# Side-chain swaps in an antibody Fv against a MerR-type protein

The target is the HTH merR-type domain-containing protein of *Desulfomonile tiedjei*.

Target sequence: MRYYGIDFAAHELGVHPSSLRRWEENGLISPERATMGKTTLRIYDQDTMRVLRRAKRLMDTGMSARDAFAQATKEGQQND

Starting Fv, numbered sequentially along each chain: VH: QVQLVQSGAEVKKPGSSVKVSCKASGYRFDKYAINWVRQAPGQGLEWMGRVNAQFGITDYAEKFKKRVTITADKSTSTAYMELSSLRSEDTAVYYCARSEGLVRVFDYWGQGTLVTVSS VL: EIVLTQSPDFQSVTPKEKVTITCSANSAVENIYWYQQKPDQSPKLWVHGASTRESGVPSRFSGSGSGTDFTLTINSLEAEDAATYYCHHYKKHIHTFGGGTKVEIK

Backbone model:
Amino acid sequence: MRYYGIDFAAHELGVHPSSLRRWEENGLISPERATMGKTTLRIYDQDTMRVLRRAKRLMDTGMSARDAFAQATKEGQQND
Amino acid sequence: QVQLVQSGAEVKKPGSSVKVSCKASGYRFDKYAINWVRQAPGQGLEWMGRVNAQFGITDYAEKFKKRVTITADKSTSTAYMELSSLRSEDTAVYYCARSEGLVRVFDYWGQGTLVTVSS
Amino acid sequence: EIVLTQSPDFQSVTPKEKVTITCSANSAVENIYWYQQKPDQSPKLWVHGASTRESGVPSRFSGSGSGTDFTLTINSLEAEDAATYYCHHYKKHIHTFGGGTKVEIK
Repeated sequence: MRYYGIDFAAHELGVHPSSLRRWEENGLISPERATMGKTTLRIYDQDTMRVLRRAKRLMDTGMSARDAFAQATKEGQQND
Repeated sequence: QVQLVQSGAEVKKPGSSVKVSCKASGYRFDKYAINWVRQAPGQGLEWMGRVNAQFGITDYAEKFKKRVTITADKSTSTAYMELSSLRSEDTAVYYCARSEGLVRVFDYWGQGTLVTVSS
Repeated sequence: EIVLTQSPDFQSVTPKEKVTITCSANSAVENIYWYQQKPDQSPKLWVHGASTRESGVPSRFSGSGSGTDFTLTINSLEAEDAATYYCHHYKKHIHTFGGGTKVEIK
């Protein structure tokens, strides 16, 4: 239960999973991977989800995704 | 407080291998990746590959994938880069660098390790 | 595979004048990251994203651009800014650097 899959992460953010995939394809984010047997999966841990939630709040205020992720990474060193 | 300390300079013959170490401190080693970036004298930065410290998952630049092996040892908080079949054009400073969280920028760098390949 | 082309390779610039460094990708990208490297030092992350400066980076530095073309600007060059600047992109754990732009004081 320490890791989230893309569907759960998207649900928690209030976005469609395709938004997370698009952000990855566009070079804005790169979620880590875990190995489950022979399968390698995208994972979202609690620290990753904190950054994503911060970025989402910034985007909801009208900030671009690129600026939101840049700022959310900087702010991740300040609080929860 | 975050610190990456690399092994010392090496002089190698063509055809041999080199293994450079990068010892991390001041952070949770298994939460970040370690990247290897080299710089030939007077040249630019060239990314070689990375290792995910938690799961040992690697990604290599196409140019190096047949000659480079990157590993991480969680018990010692140390990453390693081994480059085989050395040539004179492999003479460079080799850096390790930590990848920041979800946005994969290089926020902390080691001091660099000079590897000289000569006959 | 993304290829980043920086220009110029080298600039010698009079103090207090504007410096413009370009980074062009061979296909559209959402973001470029900039690093500063002084002689005999490791690189430092300098501009995060297209327009966000790292803590301690002077306000005379700004990033801009979108699509394939990105710019790092120093609006009034100081002696301490003499360095080589690299652009960087990553996608799905693969990283690419531009060739670098060396900035010197004339």

All structures and effects on binding are computed rather than measured, and may be mistaken.

## Round 1

Heavy D59Y with light K92R is expected to reduce affinity sharply. In the starting baseline, heavy Asp59 forms a salt bridge with target Arg33, and light Lys92 forms one with target Glu25. Tyrosine removes a charge whereas arginine keeps one, but the variant has no reliable pose to show which swap matters.

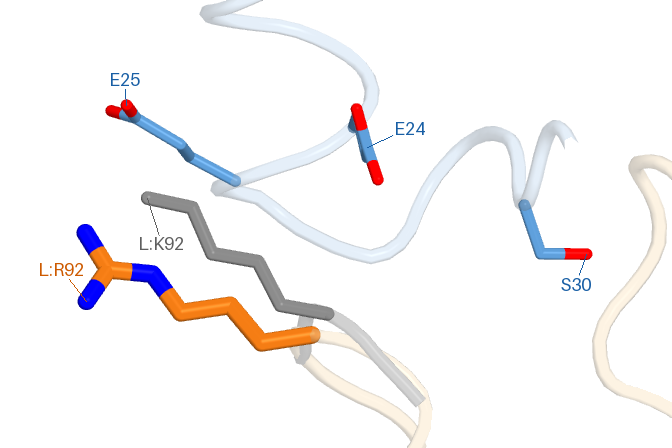
Light K92R, with the old side chain in gray, the new in orange, and target Glu24, Glu25 and Ser30 in blue. In every panel, a dashed line is a polar contact in that particular model; the discussion ignores those that don't recur across predictions.

## Round 2

Heavy R50H, V103A and R104T, with light R53K, are predicted to reduce affinity greatly. Heavy Arg50 and Arg104 both pair with target Glu32, heavy Val103 rests against target Phe69, and the light Arg53 backbone bonds to target Lys74. No dependable complex emerges, plausibly because Glu32 loses both positive partners.

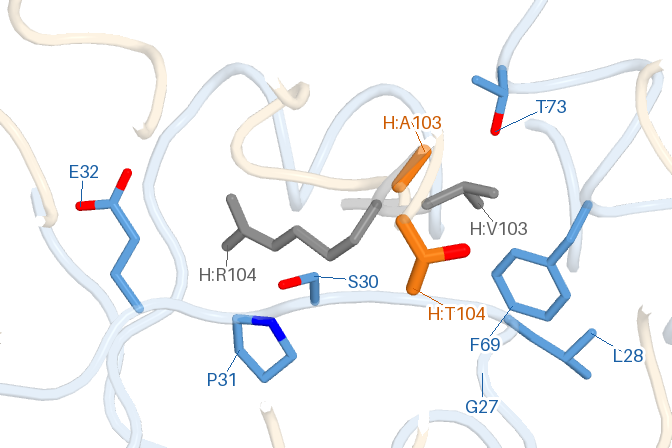
Heavy R104T and V103A near target Ser30, Glu32 and Phe69.

## Round 3

A large reduction in affinity is expected from heavy L102W with light Y33G. Heavy Leu102 nestles among target Ile29, Pro31, Thr48, Val51 and Leu52, while light Tyr33 only grazes the target. Tryptophan may be too bulky for this mostly hydrophobic pocket, although the variant cannot be placed with confidence.

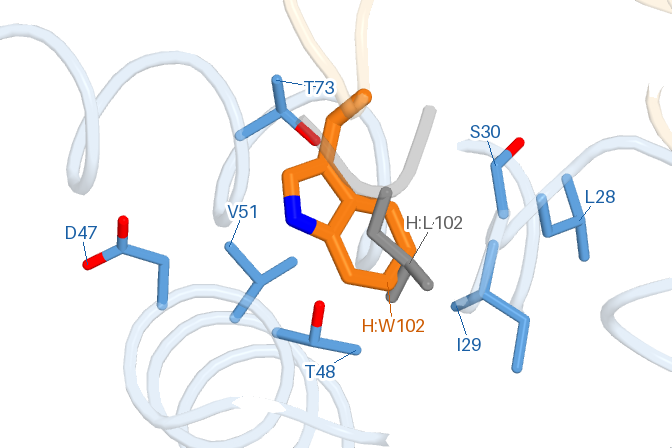
Heavy L102W among target Ile29, Thr48 and Val51.

## Round 4

Heavy R50V and D59E are expected to reduce affinity substantially. The original residues form salt bridges with target Glu32 and Arg33, respectively. The new binding mode is uncertain, but valine cannot supply the first bridge and the longer glutamate may misalign the second. The starting design remains the baseline.

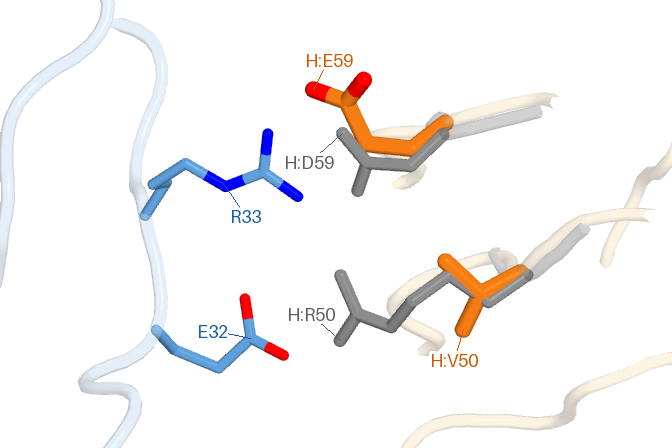
Heavy R50V and D59E, laid onto the earlier pose, beside target Glu32 and Arg33.

## Round 5

Heavy G101P with light N31V is expected to enhance affinity, and both enter the baseline. Light Val31 packs against target Leu28, which asparagine only brushed. Heavy Pro101 makes little contact but may stiffen CDR-H3, so either hydrophobic packing or loop rigidity could contribute. Elsewhere, heavy Lys31 gains a salt bridge with target Asp45.

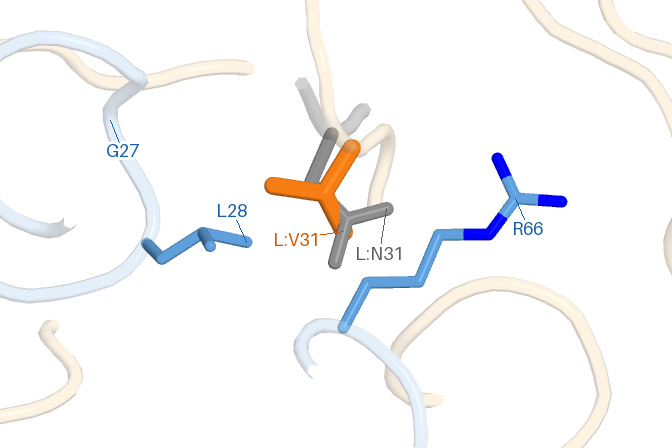
Light N31V beside target Gly27, Leu28 and Arg66.

## Round 6

With heavy G26E and V103R, predicted affinity falls steeply. Heavy position 26 makes no lasting contact in either form. Heavy Arg103 leaves valine's partners, target Phe69 and Thr73, to bond with target Gln77. The pose shifts and heavy Leu102 loses its backbone hydrogen bond to target Ser30, suggesting that a long, charged neighbor unsettles the loop.

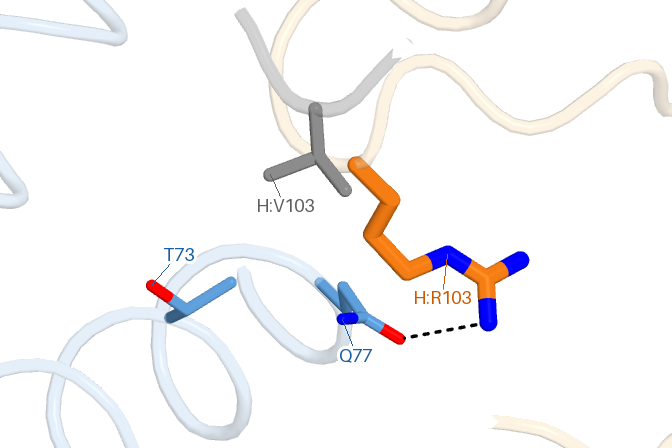
Heavy V103R near target Thr73 and Gln77, with the old binder laid onto the new pose.

## Round 7

Heavy R98N with light E30N is expected to reduce affinity. Light Asn30 adds hydrogen bonds to target Asn26 but gives up packing on target Leu28, and the bridge from heavy Asp59 to target Arg33 disappears. Heavy position 98 has no steady contact, so any effect there is probably indirect. Neither swap is kept.

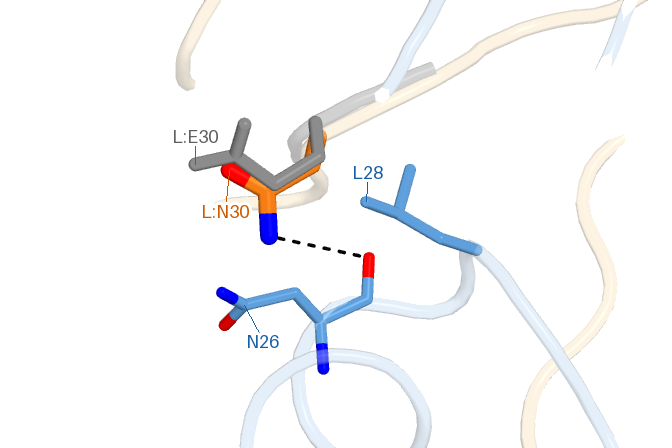
Light E30N beside target Asn26 and Leu28.

## Round 8

Heavy N52L, L102P and V103L, with light Y90V, are predicted to reduce affinity severely. In the baseline, heavy Asn52 hydrogen-bonds to target Glu32 and Arg33, and light Tyr90 to the backbone of target Leu28. Their nonpolar replacements cannot do so, and proline at heavy 102 lacks both leucine's reach and a backbone NH. Without a trustworthy pose, these remain possible causes.

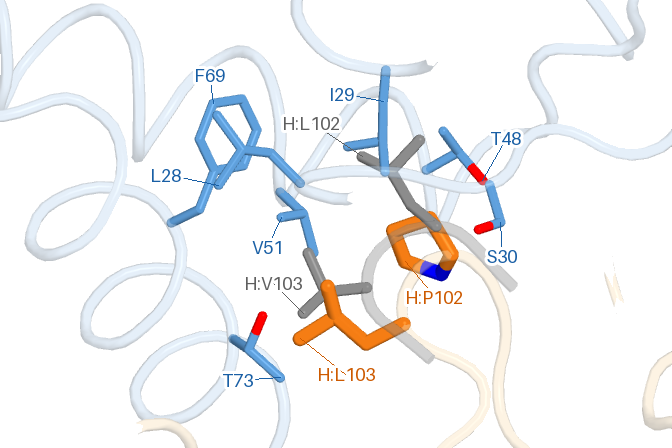
Heavy L102P and V103L near target Ile29, Ser30, Val51 and Phe69.

## Round 9

Lower affinity is expected from heavy Y32K, F55L and R98P with light V31I, so the baseline stands. Heavy Lys32 loses tyrosine's hydrogen bond to target Asp80, and heavy Leu55 touches target Tyr3 instead of Ala34 and Ile43. Light Ile31 still packs on target Leu28, which hints that the cost lies in the heavy chain.

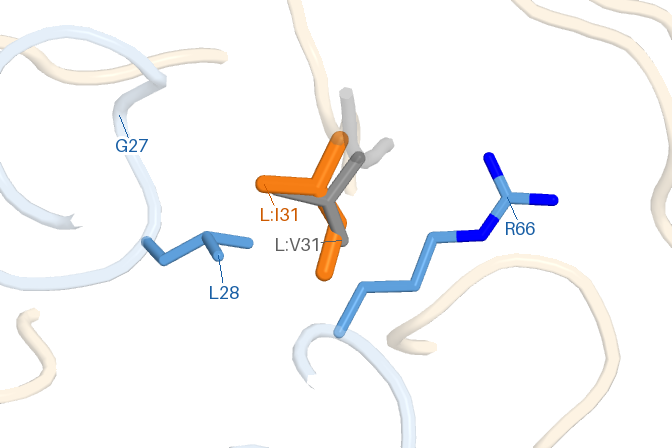
Light V31I beside target Gly27, Leu28 and Arg66.

## Round 10

Heavy Q54R and light E30V are expected to enhance affinity and are carried forward. Heavy Arg54 trades a hydrogen bond to target Tyr3 for salt bridges with target Asp45 and Asp47, an acidic pair well suited to its positive charge. Light Val30 keeps glutamate's contacts and adds packing on target Arg66. Either swap could contribute.

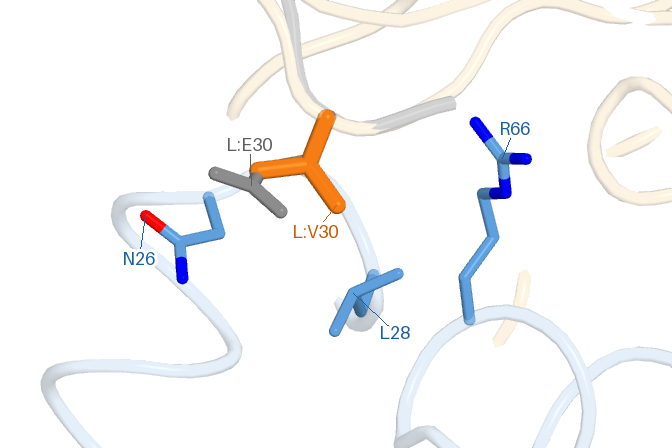
Light E30V among target Asn26, Leu28 and Arg66.

## Round 11

Light H48I and G49E reduce the predicted affinity and are set aside. In the framework, light Ile48 keeps histidine's contact with target Ala70 but loses target Thr73. Light Glu49 leans on target Arg66 without forming a salt bridge, while light Ala50 loses its contact there. The added charge may be poorly compensated.

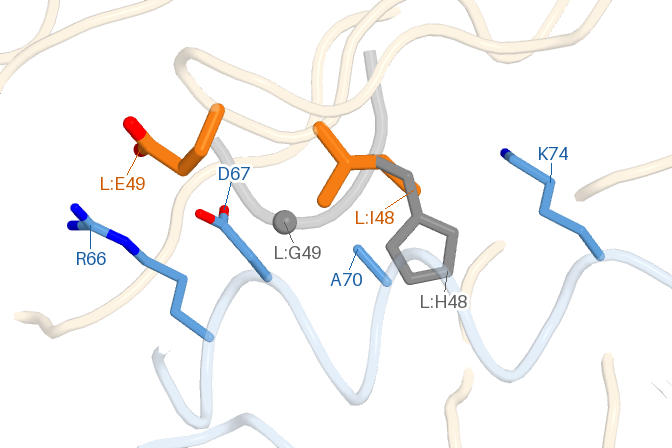
Light G49E and H48I near target Arg66, Asp67 and Ala70, with the old binder laid onto the new pose.

## Round 12

Light V30E with A50T is expected to leave affinity essentially unchanged, and the baseline holds. Light Glu30 loses valine's packing on target Arg66, while light Thr50 touches that arginine as alanine did. Both positions may be tolerant, or the effects may cancel.

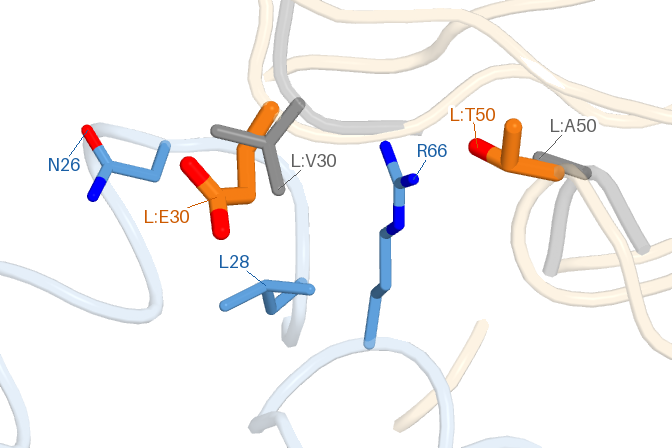
Light V30E and A50T near target Asn26, Leu28 and Arg66.

## Round 13

Enhanced affinity is predicted for heavy F55Y with P101T, which become part of the baseline. Where phenylalanine rested on target Ile43, heavy Tyr55 packs on target Met1 and hydrogen-bonds to target Asp45, so its hydroxyl may suit this acidic patch. Heavy Thr101 only skims target Thr48, on which proline packed.

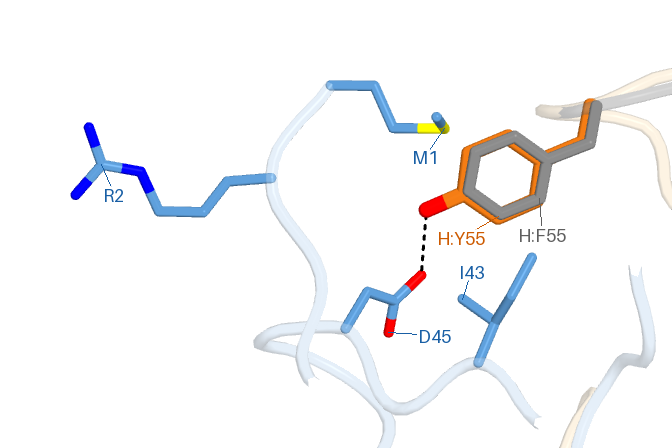
Heavy F55Y beside target Met1, Ile43 and Asp45.

## Round 14

Heavy E100P and T101P, with light A50T and T52L, are expected to enhance affinity, and all four are retained. Light Leu52 extends threonine's contact with target Ala70 along the helix to Gln71 and Lys74, while light Thr50 stays on target Arg66. Heavy Pro100 still meets target Thr73 and heavy Pro101 meets target Asp47, although heavy Val103 leaves target Phe69. Broader packing and a stiffer CDR-H3 are both plausible explanations.

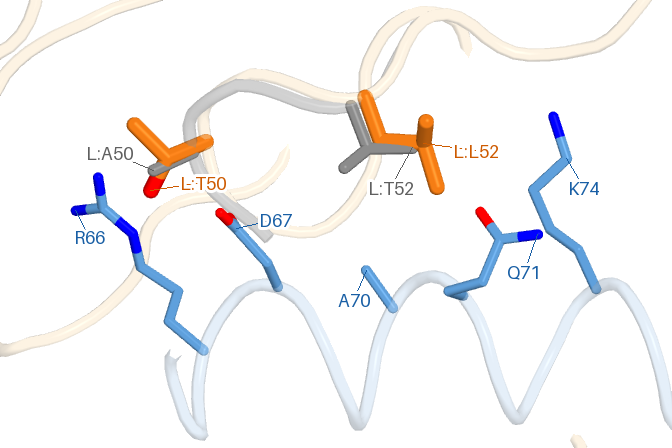
Light T52L and A50T along target Arg66, Ala70, Gln71 and Lys74.

## Round 15

Heavy R28K, R50K and D107R, with light L52V, leave the expected affinity about level and are not adopted. Heavy Lys50 preserves the bridge to target Glu32, and heavy Lys28 makes no steady contact. Heavy Arg107 bonds to target Thr73, where aspartate bonded to target Gln77. Light Val52 keeps target Ala70 but exchanges Gln71 and Lys74 for Asp67. These trades may balance.

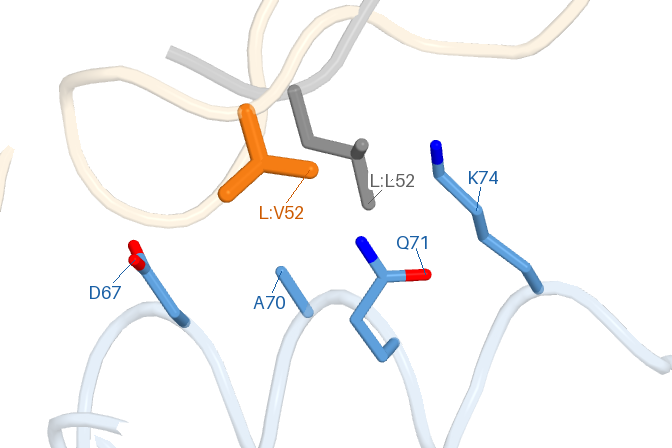
Light L52V near target Asp67, Ala70, Gln71 and Lys74.

## The final design and what the predictions favor

The round 14 design is the best overall, with a predicted affinity far above that of the start.

Final sequence: VH: QVQLVQSGAEVKKPGSSVKVSCKASGYRFDKYAINWVRQAPGQGLEWMGRVNARYGITDYAEKFKKRVTITADKSTSTAYMELSSLRSEDTAVYYCARSPPLVRVFDYWGQGTLVTVSS VL: EIVLTQSPDFQSVTPKEKVTITCSANSAVVVIYWYQQKPDQSPKLWVHGTSLRESGVPSRFSGSGSGTDFTLTINSLEAEDAATYYCHHYKKHIHTFGGGTKVEIK

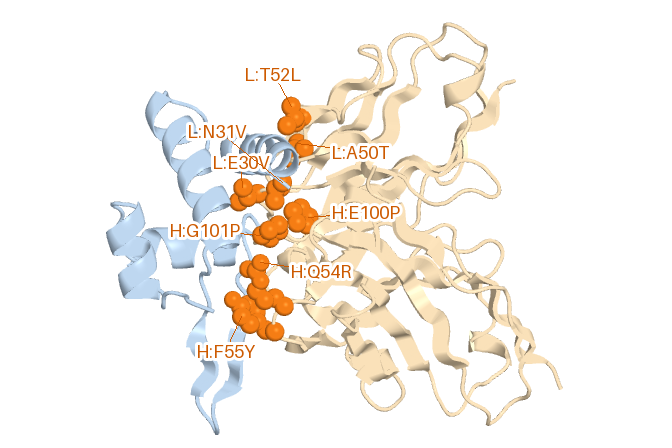
The final complex, with the target in pale blue, the binder in pale orange and side chains that differ from the start as orange spheres.

The predictions favor leucine at heavy 102, filling the hydrophobic pocket around target Ile29 and Val51. Around target Ser30 and Glu32, they favor keeping heavy Asn52, heavy Arg104 and a positive residue at heavy 50, where lysine appears tolerated. Arginine at heavy 54 and tyrosine at heavy 55 suit the acidic patch of target Asp45 and Asp47. Prolines fit at heavy 100 and 101, although threonine at 101 also appears in an improved design.

On the light chain, the favored pattern is hydrophobic packing from position 31 onto target Leu28 and from position 52 onto the helix around target Ala70. Light Tyr90 keeps its bond to the target backbone, and light Lys91 and Lys92 pair with target Glu25.

Because every round combines swaps, these individual preferences are inferences. The predictions argue against stripping the positive charges facing target Glu32, placing tryptophan or proline at heavy 102, or introducing arginine at heavy 103. Replacing heavy Asp59 also warrants caution, as both variants that do so fare badly, even though its salt bridge is absent from the final model.